# Nanobody substitutions against a bacterial zinc-binding protein

The target, a bacterial zinc-binding protein (possibly one domain of it): MADNCCETGMTLLYTCSGASDVGELADRAVRKLWKKGYAQKTCLAGVGADISGFALSAQTADINITVDGCHMACARKCLERIGVTPVAVMLGDLGFAKGESPVTEEKAEGIAELVRERVAAHSSTPGSGA

The starting binder, a 120-residue nanobody: QVQLQESGGGLVQAGGSLRLSCAASGSTSSINAMGWYRQAPGKQRELVAHSNRNGKTIYADSVKGRFTISRDNAKNTVYLQMNSLKPEDTAVYYCNAGILLIGGPMDQYWGQGTQVTVSS

Predicted starting complex, target first:
Amino acid sequence: MADNCCETGMTLLYTCSGASDVGELADRAVRKLWKKGYAQKTCLAGVGADISGFALSAQTADINITVDGCHMACARKCLERIGVTPVAVMLGDLGFAKGESPVTEEKAEGIAELVRERVAAHSSTPGSGA
Amino acid sequence: QVQLQESGGGLVQAGGSLRLSCAASGSTSSINAMGWYRQAPGKQRELVAHSNRNGKTIYADSVKGRFTISRDNAKNTVYLQMNSLKPEDTAVYYCNAGILLIGGPMDQYWGQGTQVTVSS
Repeated sequence: MADNCCETGMTLLYTCSGASDVGELADRAVRKLWKKGYAQKTCLAGVGADISGFALSAQTADINITVDGCHMACARKCLERIGVTPVAVMLGDLGFAKGESPVTEEKAEGIAELVRERVAAHSSTPGSGA
Repeated sequence: QVQLQESGGGLVQAGGSLRLSCAASGSTSSINAMGWYRQAPGKQRELVAHSNRNGKTIYADSVKGRFTISRDNAKNTVYLQMNSLKPEDTAVYYCNAGILLIGGPMDQYWGQGTQVTVSS
């Protein structure tokens, strides 16, 4: 299925920098989406440090997607702090528990697919997209 | 490699309207977003409105409902319609263009600015 034939949309991916198993899974899933060309991975630390180029890209993106490994939700909170509401994915909501989620490529791939599905569902909701 | 030329500034009485234009030239196919900042004397430059090439917009709270940003992607031109102008809107307005770099930041380009003066 062709997603965009004539114009490049700005879809940005963020992940937390967690050192836990779920943090690593979030990072690997985001990198799989990025390398497949689904969206551009960006630097959460740049947004957190209030670097203007990162803030502007977040503020002007068509879709911002955050993938957080744990309940601290660092990626989501960084964007919300600058007035940006992301499509937020938290791995705990997908059944991944910290300390009980051995990192495998199969799990990272499955998370990547769930992220894609979550974004597709968000885009089909009337009134969404702010 | 991207040059921005503003026009449309001037003197207007409070309650009046102005329309700013900014045309981009050079490496324009890479531009992801265009918009406007402003700077009043003694104050920091602040975002007024910005728009990406798909029409998503953002506005400063102080201008919502009064200013409208629009964009013509074919002409690489962004417009700012400023209605119900107030003396507080007096500033130099700068066109800004952003190019999304690898890693996610915008590389930013600036026009030389156009003066908007709103008399009371």

The site centred on a target helix carrying Ser52, Gly53, Phe54, Leu56, Ser57, Gln59 and Thr60. Around it lay Met10 and Leu12 on a strand, a loop from Gln40 to Cys43, and Ala61 and Asp62 just beyond the helix. The binder's CDR1 and CDR2 met the Thr60 end, while CDR3 lay across the helix and reached the target's Thr42. Numbering is sequential along each chain and follows no antibody scheme.

All structures and outcomes here came from computational prediction, with nothing measured in an assay. Each variant was built on and compared with the best design up to that point, called the reference.

## Along the target helix and out to Asp62

With N54I in CDR2, predicted affinity fell. The binder's Asn54 had both packed against the target's Asp62 and hydrogen-bonded to it. Isoleucine kept the packing but had no polar group for the bond. The likely cost was placing a hydrocarbon beside a carboxylate, which is better served by a hydrogen-bond donor. Asn54 stayed.

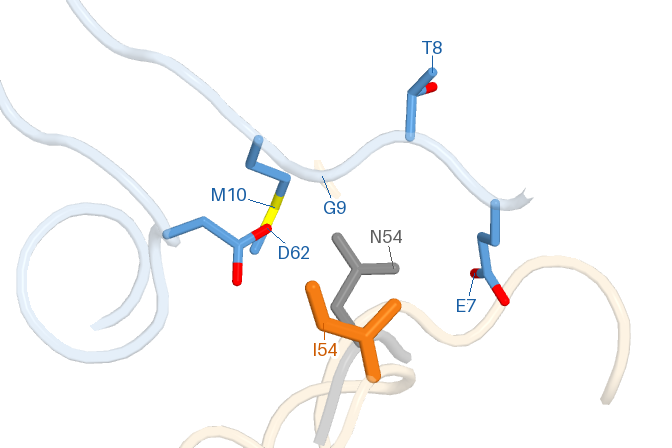
N54I near the target's Glu7, Thr8, Gly9, Met10 and Asp62, with the old side chain gray, the new one orange and target residues blue. Here and below, any dashes link polar atoms that lie close in one sampled model; some don't hold up in repeat predictions, and the text doesn't count them.

The modelled interface deteriorated with M106E in CDR3. The binder's Met106 had rested on the target's Met10, Gly53, Leu56 and Ser57, and had formed a backbone-to-backbone hydrogen bond with Gly53. Glutamate made no stable contact, and the binder shifted its pose.

In the new pose, the binder's Leu100 bonded through its backbone to the target's Ser57, and Leu101 leaned on Gln40 and Thr42. Meanwhile, the binder's His50, Ile58 and Gly103 lost their contacts with Thr60, Gln59 and Thr42, respectively. This largely nonpolar patch probably could not repay the cost of stripping water from a charged side chain, and methionine was retained.

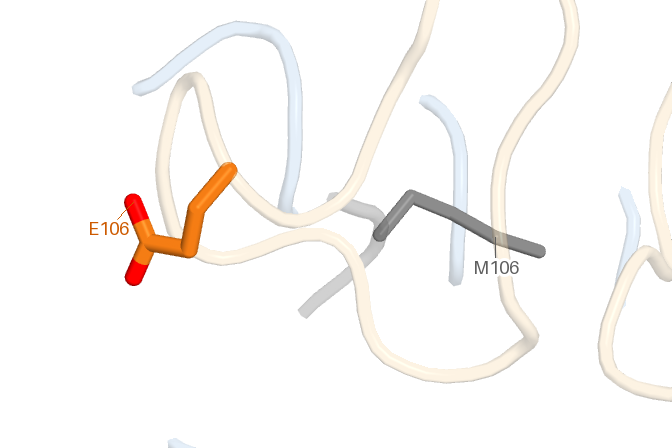
M106E, with the old binder laid onto the new pose and no target residue close enough to be drawn.

I58P in CDR2 raised predicted affinity and became the reference. The binder's Ile58 had packed against the target's Gln59, whereas proline only grazed Gln59 and Thr60. Reduced contact does not by itself explain a gain. Possibly a more compact side chain sat more comfortably at this polar edge of the helix.

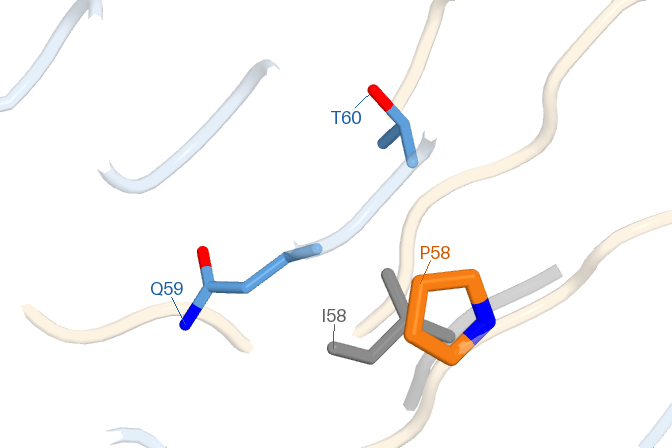
I58P beside the target's Gln59 and Thr60.

## The CDR3 loop and its base

On the Pro58 reference, G104Y lowered predicted affinity. The binder's Gly104 had made a backbone hydrogen bond to the target's Ser57. Tyrosine lost it and only brushed the target's Phe54. The neighbouring bond from the binder's Gly103 to the target's Thr42 also disappeared, although the binder's Ile102 gained packing on Gln40. Glycine can adopt backbone angles and fit spaces that other residues cannot, and the loop may have relied on that.

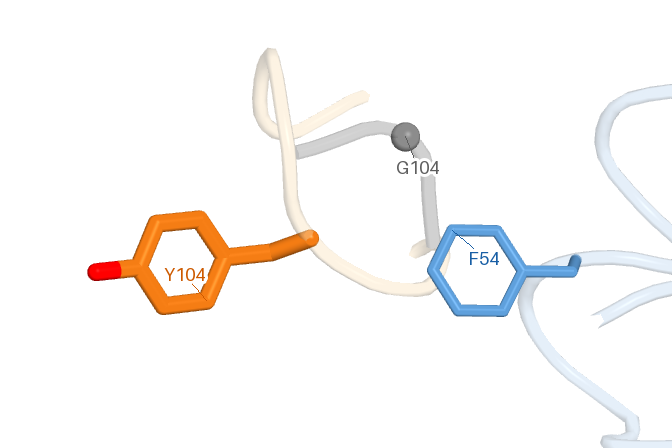
G104Y near the target's Phe54, with the old binder laid onto the new pose.

G104L also made the modelled interface deteriorate. Like tyrosine, leucine made only glancing contact with the target's Phe54, and the backbone bonds to Ser57 and Thr42 were both lost. An aliphatic side chain had much the same effect as an aromatic one, suggesting that the trouble lay in giving up glycine. Neither substitution was kept.

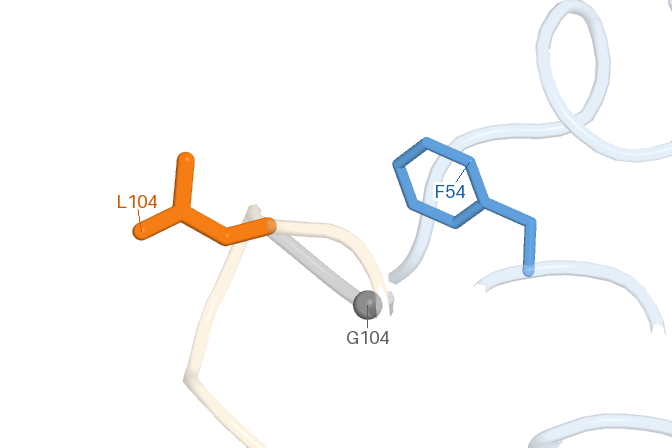
G104L near the target's Phe54, with the old binder laid onto the new pose.

Predicted affinity dropped with L100N, earlier in CDR3. The binder's Leu100 had packed on the target's Met10, and asparagine still did, but the rest of the loop changed its contacts. Gly103 and Gly104 lost their bonds to the target's Thr42 and Ser57. The binder's Met106 came off Met10 and gained a backbone bond to Ser57. A nonpolar side chain against the target's methionine may have helped seat the whole loop, a job for which a polar amide is poorly suited. Leu100 remained.

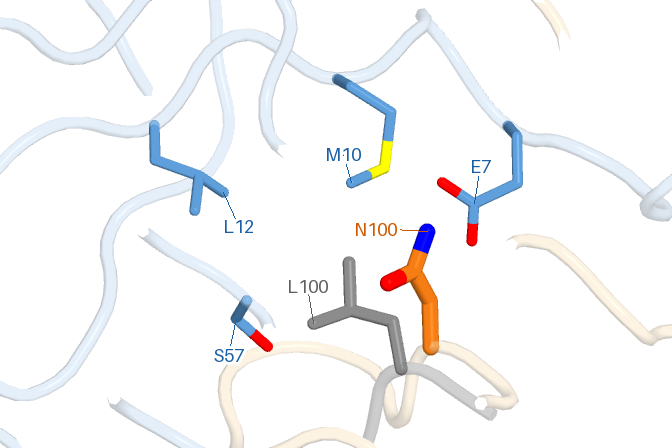
L100N with the target's Glu7, Met10, Leu12 and Ser57.

N96I, at the base of CDR3, caused a large fall in predicted affinity and was discarded. Both the binder's original asparagine and the isoleucine made only marginal contact with the target's Leu56, so the contacts did not explain the result. One possibility is that Asn96 supported the loop from within the nanobody, in a way that a branched hydrocarbon could not.

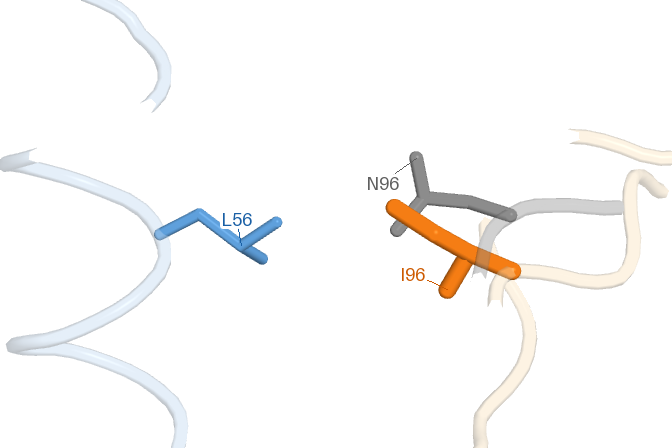
N96I near the target's Leu56.

## Around Asp62 and Thr60

N54S left predicted affinity essentially unchanged, so the reference kept asparagine. Serine preserved the hydrogen bond to the target's Asp62 while giving up the packing against it, and the binder's Lys56 gained packing on the target's Ala61. This complemented N54I, which had kept the packing and lost the bond. Together, the two variants suggested that hydrogen bonding was the more important job at position 54.

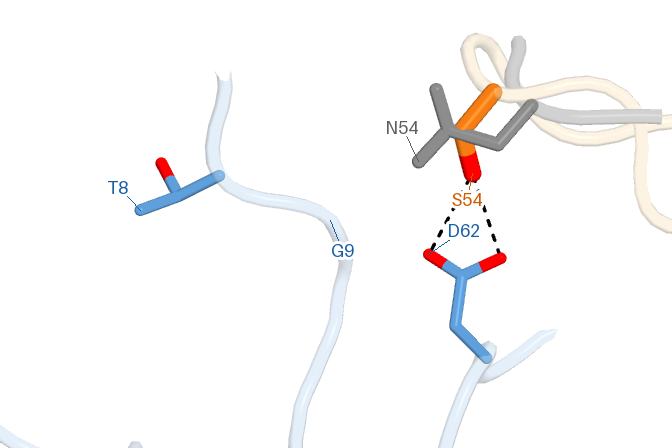
N54S with the target's Thr8, Gly9 and Asp62.

The modelled interface deteriorated sharply with A33F in CDR1. The binder's Ala33 had packed against the target's Thr60, a residue also contacted by the binder's His50 and Asn52. With phenylalanine, the complex could not be placed with confidence, so there were no reliable new contacts to interpret. A space that suited a methyl group was plausibly too tight for a benzyl group. Alanine was retained.

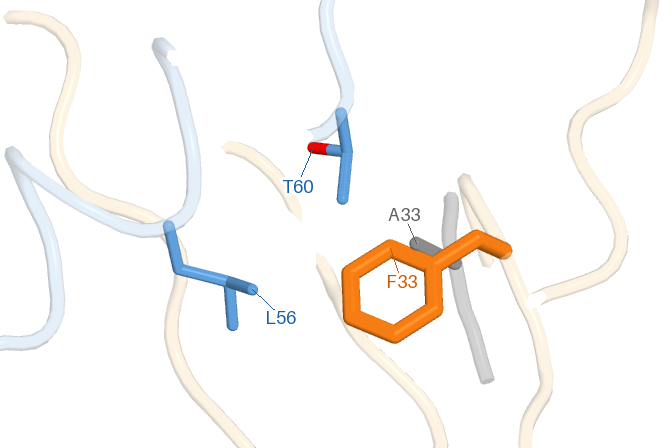
A33F with the target's Leu56 and Thr60.

## The CDR3 tip and the helix flanks

G104T brought a steep drop in predicted affinity and was set aside. Threonine scarcely reached the target's Phe54, and the bonds from binder positions 104 and 103 to Ser57 and Thr42 were again absent. These contacts resembled those of the leucine variant and did not explain the larger penalty. Threonine branches right beside the backbone, which may have made it especially awkward in a turn shaped by glycine.

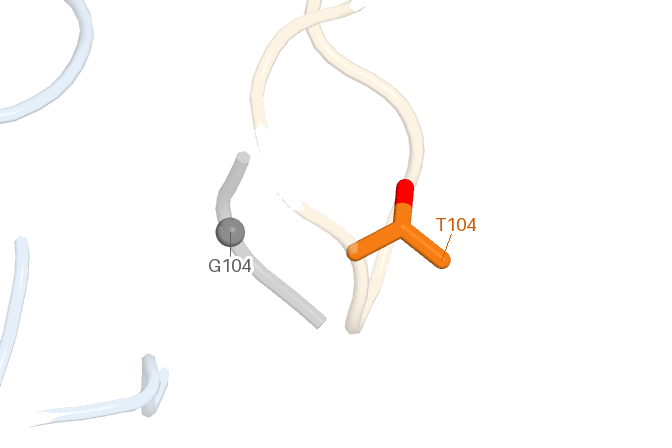
G104T, with the old binder laid onto the new pose and no target residue near enough to be drawn.

With P105F, the modelled interface improved, and this variant became the reference, carrying both Pro58 and Phe105. The binder's Pro105 had packed on the target's Gly53 and Phe54, and phenylalanine had the same partners. The gain may therefore have come from covering them better. A helical glycine leaves a flat, exposed patch on which a ring can lie, and Phe54 offered an aromatic neighbour. Removing proline's backbone restraint could also have contributed.

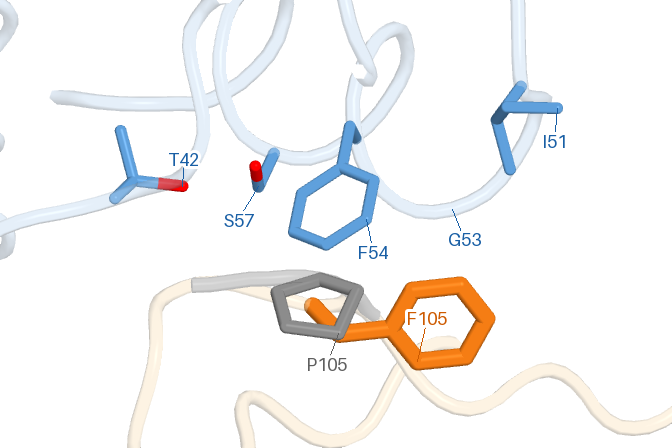
P105F among the target's Thr42, Ile51, Gly53, Phe54 and Ser57.

Against this new reference, L100I made no real difference to predicted affinity, and leucine stayed. Isoleucine still packed on the target's Met10, although the binder's Met106 lost its own contact there. Unlike asparagine, it left the loop's backbone bonds intact. That fitted the idea that position 100 needed a hydrophobic side chain, with some freedom in its shape.

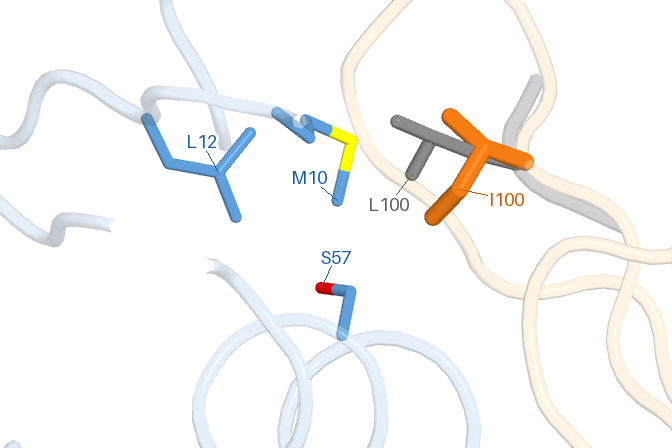
L100I with the target's Met10, Leu12 and Ser57.

The modelled interface held steady with G103T, which was not carried forward. The binder's Gly103 had bonded through its backbone to the target's Thr42, whereas threonine only skimmed Gln40, Lys41, Thr42, Cys43 and Phe54. The binder's Met106 again left Met10. However, the binder's Ile102 gained a backbone hydrogen bond to the target's Gln40, which may have compensated by attaching CDR3 to the same target loop at another point.

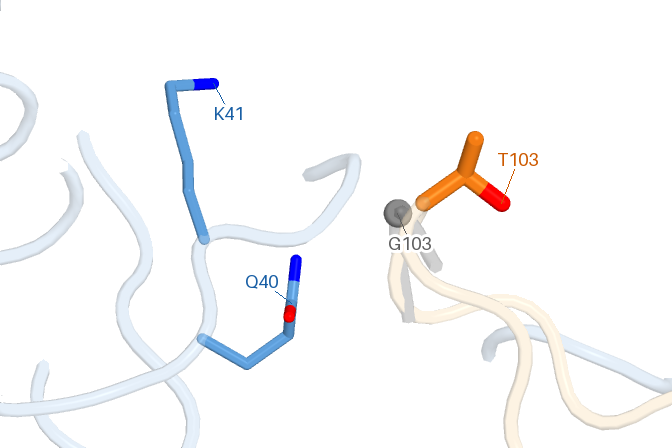
G103T beside the target's Gln40 and Lys41.

P58V, back in CDR2, neither raised nor lowered predicted affinity appreciably, and proline was kept. The binder's Pro58 had grazed the target's Gln59 and Thr60, while valine grazed only Gln59. Because valine did about as well, proline's rigid ring was unlikely to be the whole reason for the earlier gain. Both residues are smaller than the original isoleucine, and both sat only lightly against the helix.

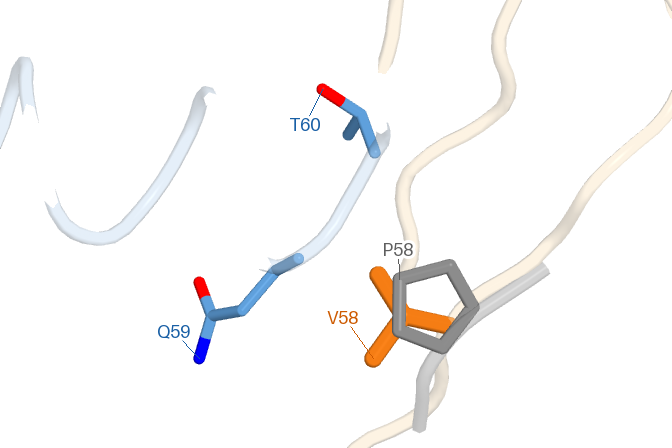
P58V beside the target's Gln59 and Thr60.

Predicted affinity fell with G104P, so glycine remained. Proline kept a backbone hydrogen bond to the target's Ser57 and added packing on Gln40 and Thr42. Even so, the binder's Gly103 lost its bond to Thr42, and Met106 lost contact with Met10. Preserving the Ser57 bond was thus not enough. Every substitution at position 104 had disturbed the neighbouring Thr42 bond without supplying another, consistent with glycine setting the shape of this turn.

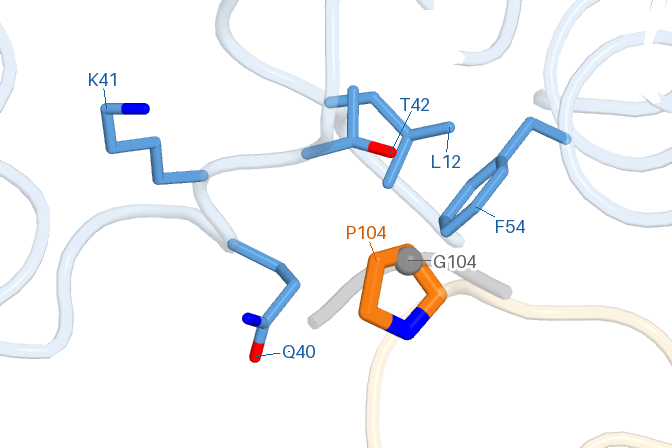
G104P with the target's Leu12, Gln40, Lys41, Thr42 and Phe54.

G103N left the modelled interface about where it was, and the reference stood. Like threonine, asparagine gave up the bond to the target's Thr42 and lay loosely along Gln40 to Cys43 and Phe54. The backbone bond from the binder's Ile102 to the target's Gln40 appeared again, supporting the idea that it could stand in for the lost one. The adjacent glycines therefore behaved quite differently, with only position 103 tolerating the replacements tried.

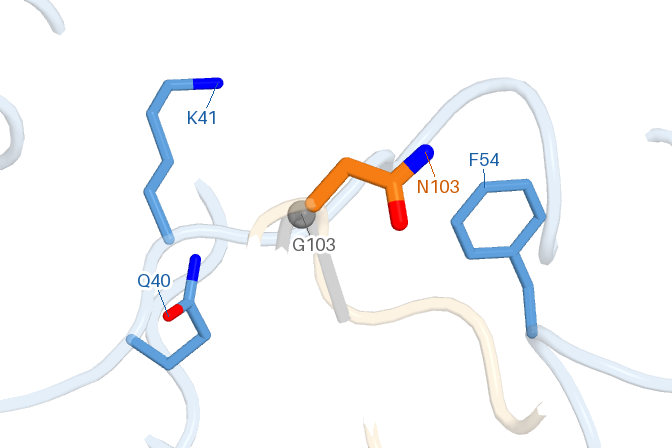
G103N with the target's Gln40, Lys41 and Phe54.

## The resulting complex and the target's preferences

The best design combined I58P and P105F. Its predicted affinity was higher than that of the starting nanobody, and its interface was modelled with confidence.

Its sequence: QVQLQESGGGLVQAGGSLRLSCAASGSTSSINAMGWYRQAPGKQRELVAHSNRNGKTPYADSVKGRFTISRDNAKNTVYLQMNSLKPEDTAVYYCNAGILLIGGFMDQYWGQGTQVTVSS

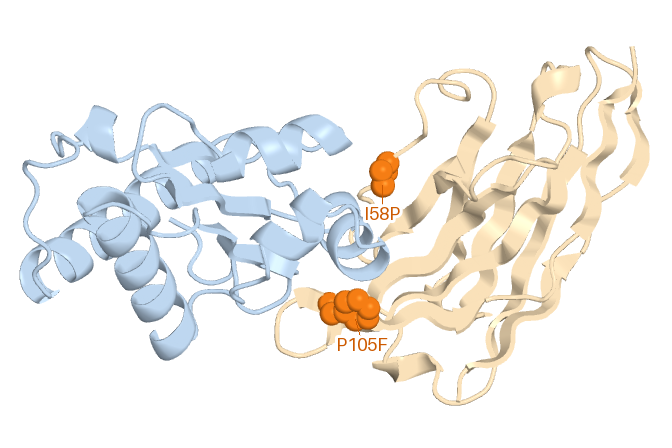
The whole final complex, with the target pale blue, the binder pale orange and the side chains that differ from the start as orange spheres.

In CDR3, the predictions favored nonpolar side chains over the target's helix and adjacent strand. That meant phenylalanine at binder position 105 against Gly53 and Phe54, methionine at 106 across Met10, Gly53, Leu56 and Ser57, and leucine or isoleucine at 100 against Met10. They favored glycine at 104, bonded to Ser57, and asparagine at 96 at the loop's base. Position 103 accepted small polar residues, with CDR3 still hydrogen-bonded to the target's Gln40–Cys43 loop.

At the other end of the site, they favored a small residue at binder position 33 against Thr60, a hydrogen-bond donor such as asparagine or serine at 54 for Asp62, and compact proline or valine at 58. The binder's His50, Asn52, Lys56 and Gln108 also carried the interface, contacting the target between Ser52 and Asp62, but they were never varied, so their preferences remained unknown.

The changes to avoid, according to the predictions, were above all a bulky ring at 33, isoleucine at 96 and replacement of Gly104, particularly by threonine. Also disfavored were a negative charge at 106, a polar amide at 100 and a purely hydrophobic side chain at 54 facing the target's Asp62.